User: A phenylalanine on a loop marks this site on the Candida albicans phosphatidylglycerol/phosphatidylinositol transfer protein. How does this 69-residue minibinder meet it?

Target: TKPIPGDSPIEVCDASEKQLLHLDEVIVTPNPPVAGQNLTFTAVGTLDKTIEEGAYVEVEVRYGFIKLIHQTYDLCEEIVKVDLQCPIKSGKQTITKNVEIPEEVPPGKYLVVARAYTKDDEYITCLTATIIFPVQ

Starting binder: SRELRRRRIREFREEFEEILRRGGEHFPELWDELLDRQEERADEFNDEDRRLLFRMLVFYYREYRRRYQ

A model of the two together, with the target as the first chain:
């Protein structure tokens, strides 16, 4: 993986592959994330190409050996949550989102991998994060 | 076999019950040790069993928090 500037647990996976999104900074607050607290992330980057309807994201979340999520989502539906809509124009992009983490999340190590592709299966980005929630 | 997997699931439930009984001071270490043992035996479980194990983790962590905060 390749680290991203900024204070966050997020890194670029499959970094040897050409990817359309180039992240300049990712900030996650608090870092490390804390169960039961709001989490804010901010990402700043540059897109090489406009992203149109039909783009998708594959998400995998694992808790140890247990696959909790392995699902494909419509990217253009999901970005509405960060006040964006398709087409996402090439050039500079900034995203900020607040997330609530349930207080009762089982303690342990969570691995998140998200892979986004255009409608033509061109790689937009591969992002991964490892998050550890201690017993509280 | 189905019977063997059911026995393994029951054994893990019994382990969770035991760490709840032993109490909150040692719960972090016991929880981590139990997760390590589950991982060592991960190949013995199909996806349905793994989801059940996760639901057990959710249940027993809630019980721990209720009892020991």
């Amino acid at each position: 993986t390749k680290p991203i500037p900024g204070d966050s647990p997020i890194e670029v996976c499959d970094a040897s592959e050409k990817q359309l999104l180039h992240l300049d900074e990712v900030i996650v607050t608090p870092n490390p994330p804390v169960a039961g607290q709001n989490l804010t992330f901010t990402a700043v980057g540059t897109l090489d190409k406009t992203i149109e309807e039909g783009a998708y994201v594959e998400v995998e979340v694992r808790y140890g050996f247990i696959k909790l999520i392995h699902q494909t989502y419509d990217l253009c539906e999901e970005i509405v949550k960060v006040d964006l809509q398709c087409p996402i124009k090439s050039g500079k992009q900034t995203i900020t989102k607040n997330v609530e983490i349930p207080e009762e999340v089982p303690p342990g190590k969570y691995l998140v991998v998200a892979r986004a592709y255009t409608k033509d299966d061109e790689y937009i980005t591969c992002l991964t994060a490892t998050i550890i929630f201690p017993v509280q | 076999s189905r019977e063997l997997r059911r026995r393994r699931i029951r054994e893990f439930r019994e382990e969770f019950e035991e760490i709840l009984r032993r109490g909150g001071e040692h719960f972090p270490e016991l929880w981590d040790e139990l997760l390590d043992r589950q991982e060592e035996r991960a190949d013995e479980f199909n996806d349905e069993d793994r989801r059940l194990l996760f639901r057990m983790l959710v249940f027993y962590y809630r019980e721990y928090r209720r009892r020991y905060q």

Model: The binder's second and third helices surround that residue, target Phe65, and cover its neighbors Tyr63, Ile66 and Leu68. They also reach the target's Glu103 to Pro107 loop and its tail, Val135 and Gln136. All structures and outcomes here are computed predictions, with no binding measurements behind them.

User: The starting binder is the first baseline. Its Gln38 touches target Phe65, while its Tyr61 lies against target Glu104, Val105 and Pro107 and hydrogen-bonds to Gln136's backbone. Would glutamine 38 to valine plus tyrosine 61 to glutamate likely compromise the hold?

Model: Yes, likely severely. No reliable bound arrangement emerges. Replacing a ring with a negative charge near the target's glutamates could be costly, but neither mutation is isolated.

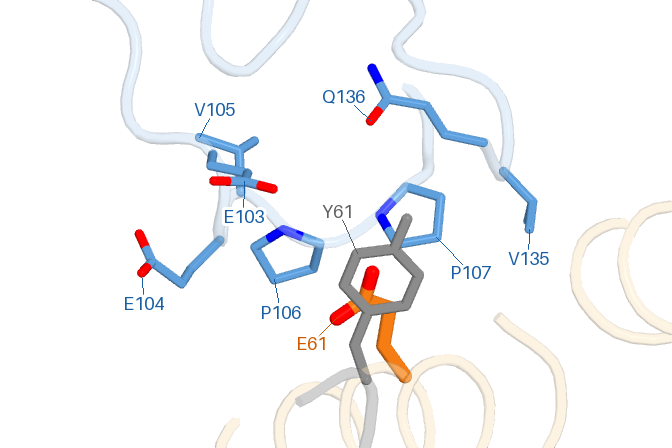
Tyrosine 61 to glutamate, with the old side chain gray, the new one orange, and target residues including Glu104 and Pro107 blue. Here and below, any dashes link polar atoms that lie close in one sampled model; some don't hold up in repeat predictions, and the text doesn't count them.

User: Binder Phe27 touches target Val135, Arg50 touches Phe65 and Ile66, and Phe54 nestles among Tyr63, Ile66, Leu68 and Pro106. Is combining phenylalanine 27 to valine, arginine 50 to leucine and phenylalanine 54 to leucine a gain or a loss?

Model: A large predicted loss, leaving the binder's placement uncertain. The shorter side chains may underfill these nonpolar surfaces.

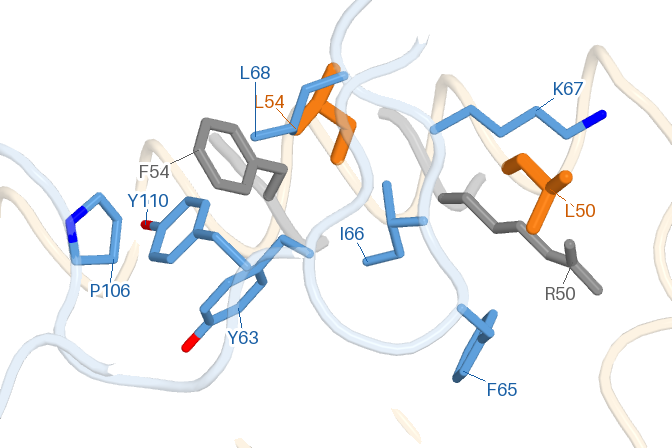
Phenylalanine 54 to leucine and arginine 50 to leucine, near target Tyr63, Phe65 and Ile66.

User: Describe the consequence of glutamine 38 to leucine alone, beside target Phe65.

Model: Large predicted improvement, making this variant the baseline. Leu38 still meets Phe65, while binder Tyr61 gains target Pro106 and binder Leu53 eases off Phe65. A nonpolar side chain probably suits the aromatic ring better than a polar amide. Valine, also nonpolar, is shorter and comes only alongside the Tyr61 mutation.

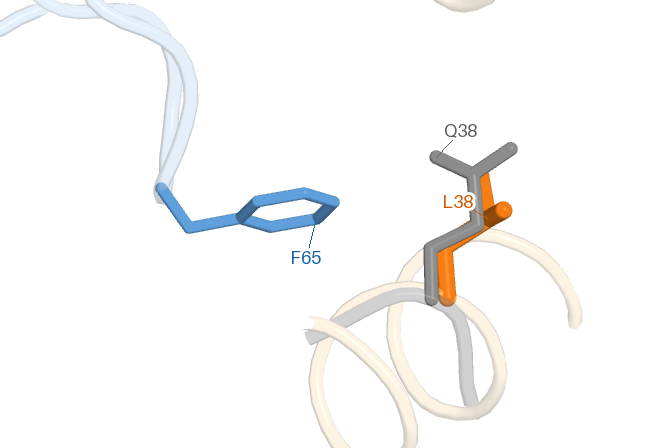
Glutamine 38 to leucine, beside target Phe65.

User: Binder Trp31 rests on target Pro107 and Val135, hydrogen-bonding to the proline's backbone. Leu53 grazes target Phe65 and Ile66, and Phe54 fills its nonpolar patch. Would tryptophan 31 to isoleucine, leucine 53 to asparagine and phenylalanine 54 to valine weaken the hold?

Model: Yes, drastically in the prediction, which finds no dependable complex. Removing two large rings and tryptophan's hydrogen-bond donor plausibly strips away too much interface.

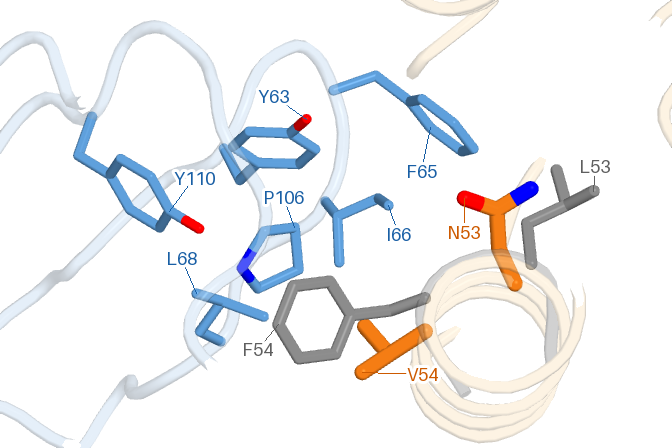
Phenylalanine 54 to valine and leucine 53 to asparagine, near target Tyr63, Phe65 and Ile66.

User: Binder Glu39 lies against target Phe65. Is glutamate 39 to phenylalanine a gain or a loss?

Model: A predicted loss. The ring reaches target Tyr63, Gly64 and Phe65, but binder Tyr61 leaves target Glu104, Val105 and Pro106 for Val135. Bulk here may shift the binder at the expense of packing elsewhere.

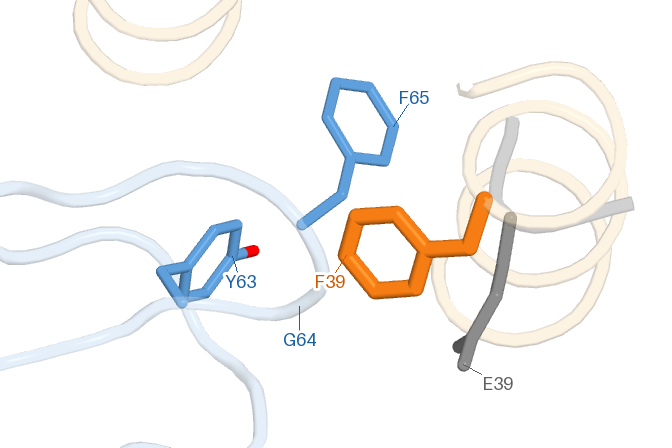
Glutamate 39 to phenylalanine, with target Tyr63, Gly64 and Phe65.

User: Binder Arg62 leans on target Glu104. Sum up the effect of arginine 62 to leucine.

Model: Essentially none is predicted, so the baseline stays. Leucine still touches Glu104, suggesting that the positive charge is dispensable. Binder Tyr61 loses some contacts, while binder Trp31 and Leu57 pick up target Pro106.

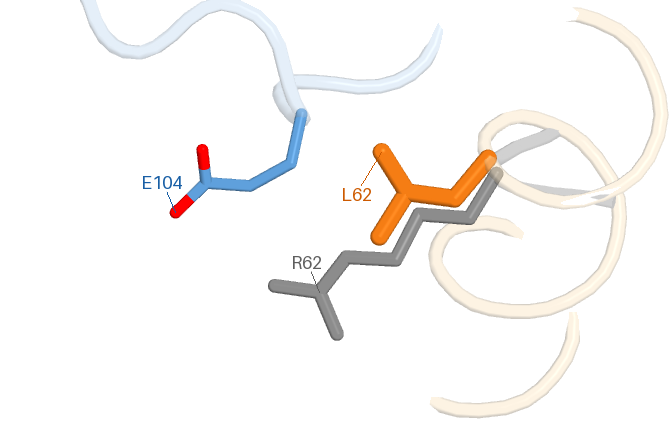
Arginine 62 to leucine, beside target Glu104.

User: Binder Phe27 and Trp31 share target Val135, and Arg50 now hydrogen-bonds to target Phe65's backbone. Would phenylalanine 27 to tyrosine, tryptophan 31 to methionine and arginine 50 to phenylalanine compromise the hold?

Model: Yes, a steep drop is expected. Tyr27 and Met31 make no lasting contact, and Phe50 keeps the packing without the hydrogen bond. Binder Tyr61 also loses its bond to target Gln136. These losses probably add up.

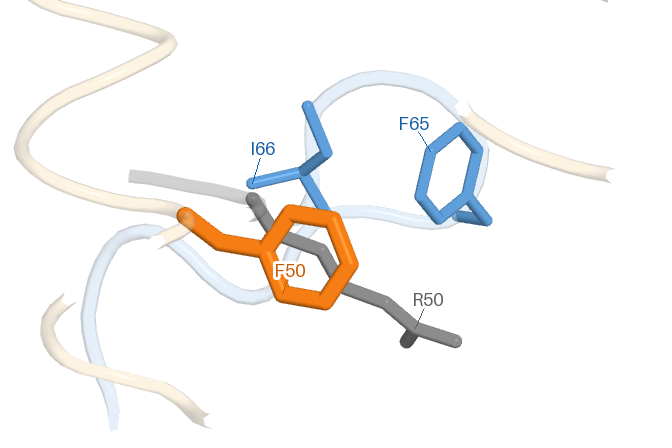
Arginine 50 to phenylalanine, with target Phe65 and Ile66.

User: Binder Leu53 only brushes target Phe65 and Ile66. Is leucine 53 to tryptophan a gain or a loss?

Model: A loss, as modelled. Trp53 reaches Phe65, but binder Arg50 loses its backbone bond there, and binder Phe54 and Trp31 release target Ile66 and Val135, respectively. The large ring may wedge established contacts apart.

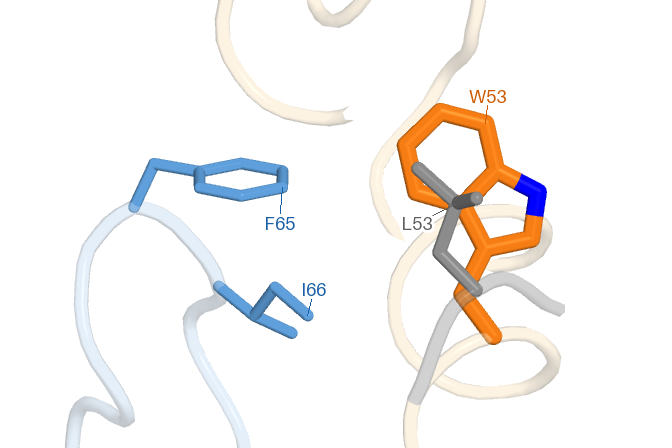
Leucine 53 to tryptophan, with target Phe65 and Ile66.

User: Binder Ala42 touches target Phe65, and Val58 touches target Pro106. Briefly, what follows from alanine 42 to arginine plus valine 58 to alanine?

Model: Slight predicted improvement, and both enter the baseline. Arg42 lies against Phe65, while Ala58 hardly reaches Pro106. Arginine's long chain and flat charged group can suit an aromatic ring, though either mutation could be responsible.

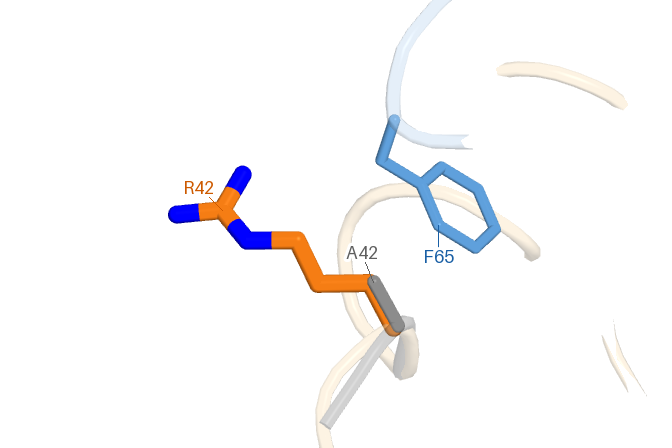
Alanine 42 to arginine, beside target Phe65.

User: Binder Phe45, in a loop, has no stable partner, while Arg50 meets target Phe65 and Ile66. Would phenylalanine 45 to tyrosine plus arginine 50 to lysine loosen the hold?

Model: Yes, it is expected to weaken. Tyr45 reaches Phe65, and Lys50 keeps both partners but lacks arginine's backbone bond. The cost could come from that bond or from crowding around Phe65.

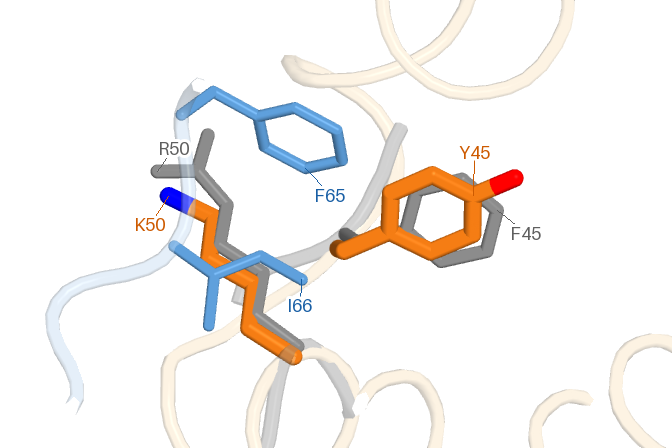
Arginine 50 to lysine and phenylalanine 45 to tyrosine, with target Phe65 and Ile66.

User: Binder Arg50 holds target Phe65's backbone, Tyr64 touches target Val135, and Arg65 forms a salt bridge with target Glu103 and bonds to Gln136's backbone. Is arginine 50 to tyrosine with tyrosine 64 to methionine and arginine 65 to leucine a gain or a loss?

Model: A large computed loss. Tyr50 packs without the backbone bond, Met64 disengages, and Leu65 lies against target Glu103 and Glu104. Leucine cannot pair with those charges, which may contribute.

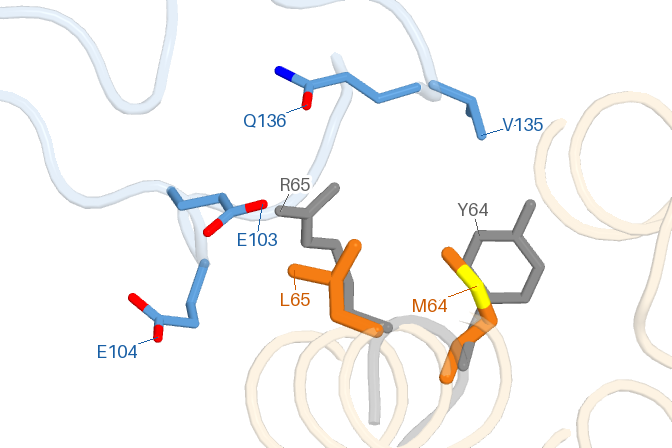
Arginine 65 to leucine and tyrosine 64 to methionine, with target Glu103, Glu104, Val135 and Gln136.

User: Binder Gly24 and Met56 have no steady target partners, unlike Arg50 at Phe65 and Ile66. Sum up glycine 24 to proline, arginine 50 to lysine and methionine 56 to isoleucine together.

Model: Slight predicted improvement, giving a new baseline. Pro24 and Ile56 stay off the target, and Lys50 packs without the backbone bond. Binder Leu57 gains target Pro106, and binder Gln69 gains target Gln136. Proline may stiffen its loop, but the credit cannot be divided, and Lys50 also appears in a poorer variant.

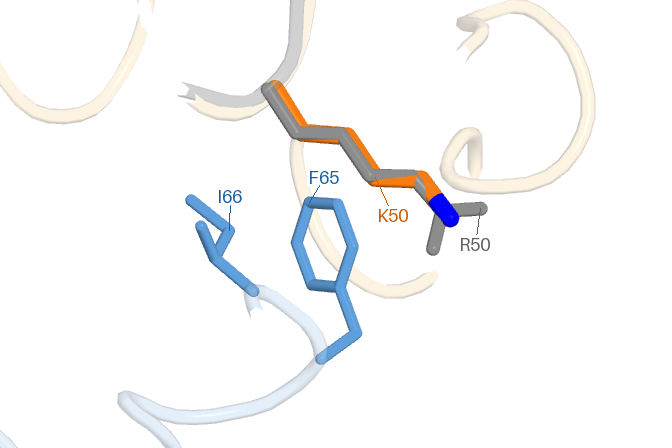
Arginine 50 to lysine, with target Phe65 and Ile66.

User: Binder Leu35 rests on target Tyr63, and Arg65 pairs with target Glu103. Would leucine 35 to tyrosine plus arginine 65 to glutamine compromise the hold?

Model: Yes, according to the prediction. Tyr35 adds packing and a backbone bond at target Phe65, while Gln65 bonds only to Glu103's backbone. Losing the salt bridge may outweigh the additions, although the tyrosine could also be at fault.

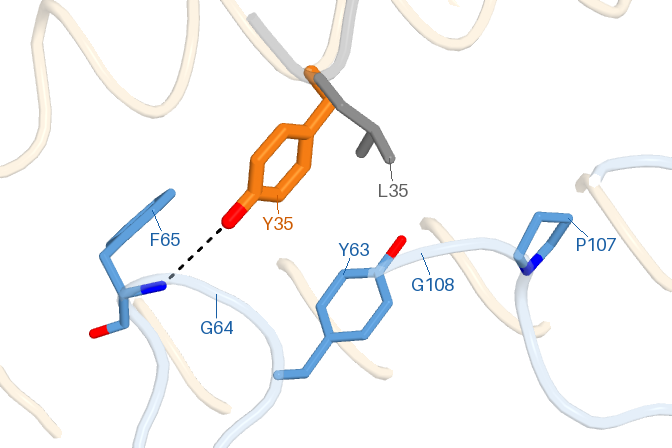
Leucine 35 to tyrosine, near target Tyr63, Phe65 and Pro107.

User: Binder Leu57 spans target Tyr63 and Pro106. Is leucine 57 to methionine a gain or a loss?

Model: Seemingly neither, a predicted wash, so leucine stays. Methionine keeps Tyr63 but not Pro106, and its similar size and greasy character probably make it an adequate substitute.

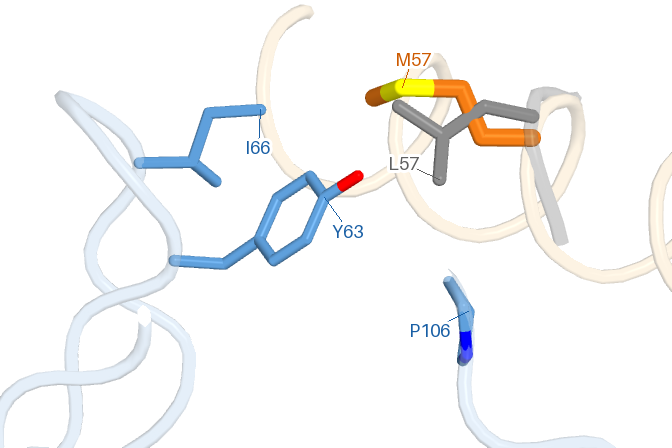
Leucine 57 to methionine, with target Tyr63, Ile66 and Pro106.

User: Binder Arg51 skims target Ile66 and Lys67. In brief, what does arginine 51 to glutamine change?

Model: Almost nothing in predicted binding, and it is not kept. Glutamine bonds to Lys67's backbone, but such a peripheral hydrogen bond may merely replace one with water.

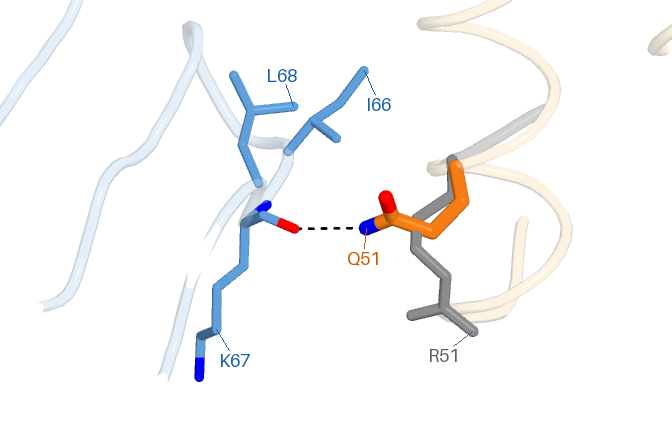
Arginine 51 to glutamine, with target Ile66, Lys67 and Leu68.

User: Binder Pro28 touches target Val135, and Phe54 sits among target Tyr63, Ile66, Leu68 and Pro106. Would proline 28 to glutamate plus phenylalanine 54 to tyrosine weaken the hold?

Model: Unlikely; the predicted hold is about the same, and the baseline stands. Both keep their partners, with Glu28 bonding to Val135's backbone and Tyr54 to target Tyr110. Retaining the ring probably preserves the fit, while the new bonds may only repay the cost of shedding water.

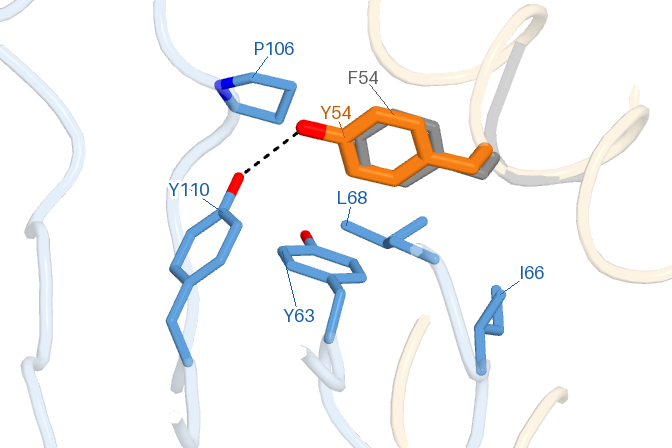
Phenylalanine 54 to tyrosine, among target Tyr63, Ile66, Leu68, Pro106 and Tyr110.

User: Binder Lys50 meets target Phe65 and Ile66, and Leu57 meets target Tyr63 and Pro106. Is lysine 50 to arginine plus leucine 57 to methionine a gain or a loss?

Model: A predicted loss. Arg50 packs without regaining its backbone bond, Met57 drops Pro106, and binder Arg65 loses its bond to target Gln136. Since methionine alone is neutral, arginine seems less suitable than lysine in this setting.

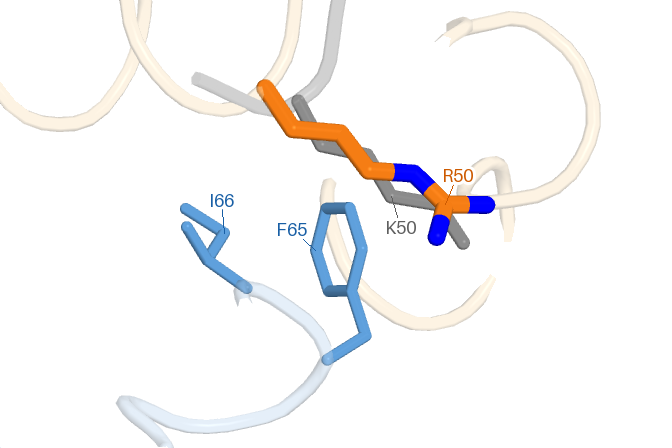
Lysine 50 to arginine, with target Phe65 and Ile66.

User: Binder Pro28 contacts target Val135, and Arg42 contacts target Phe65. Describe the consequence of proline 28 to alanine plus arginine 42 to glutamine.

Model: Practically none is expected, and neither is adopted. Both contacts persist, suggesting that neither proline's ring nor arginine's charge is essential.

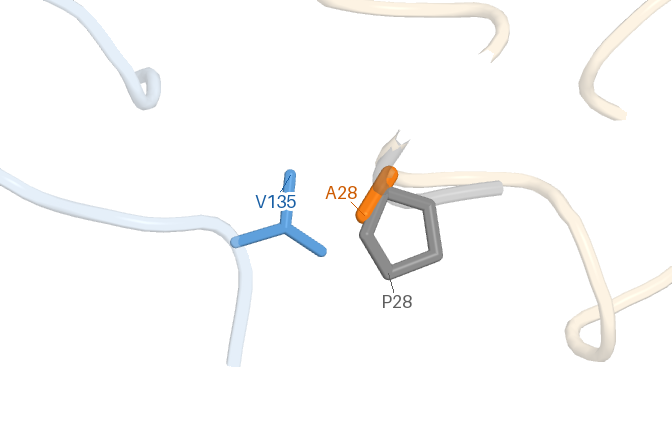
Proline 28 to alanine, beside target Val135.

User: Which design comes out best overall?

Model: The current baseline: SRELRRRRIREFREEFEEILRRGPEHFPELWDELLDRLEERRDEFNDEDKRLLFRILAFYYREYRRRYQ

It carries Pro24, Leu38, Arg42, Lys50, Ile56 and Ala58. Its interface is confidently modelled, and its predicted binding is far better than the starting binder's.

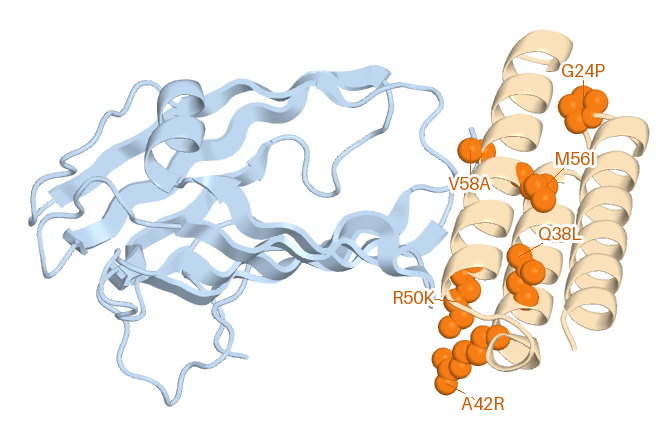
The whole final complex, with the target pale blue, the binder pale orange, and side chains that differ from the start as orange spheres.

User: What does this target want from a binder?

Model: The predictions favor nonpolar packing around target Phe65, most clearly from binder Leu38, with a long, positive side chain such as Lys50 alongside. They also favor an aromatic ring at binder position 54, leucine or methionine at 57 against target Tyr63, binder Trp31 and Tyr61 on the target's proline loop, and binder Arg65 opposite target Glu103. Support for those rings and charges comes from combined mutations, so it is less certain.

Binder positions 28, 42, 51 and 62 appear tolerant. The predictions discourage shrinking the central aromatic residues, giving up the Glu103 salt bridge, or adding bulky rings at binder positions 39 and 53, where new contacts come at the expense of established ones.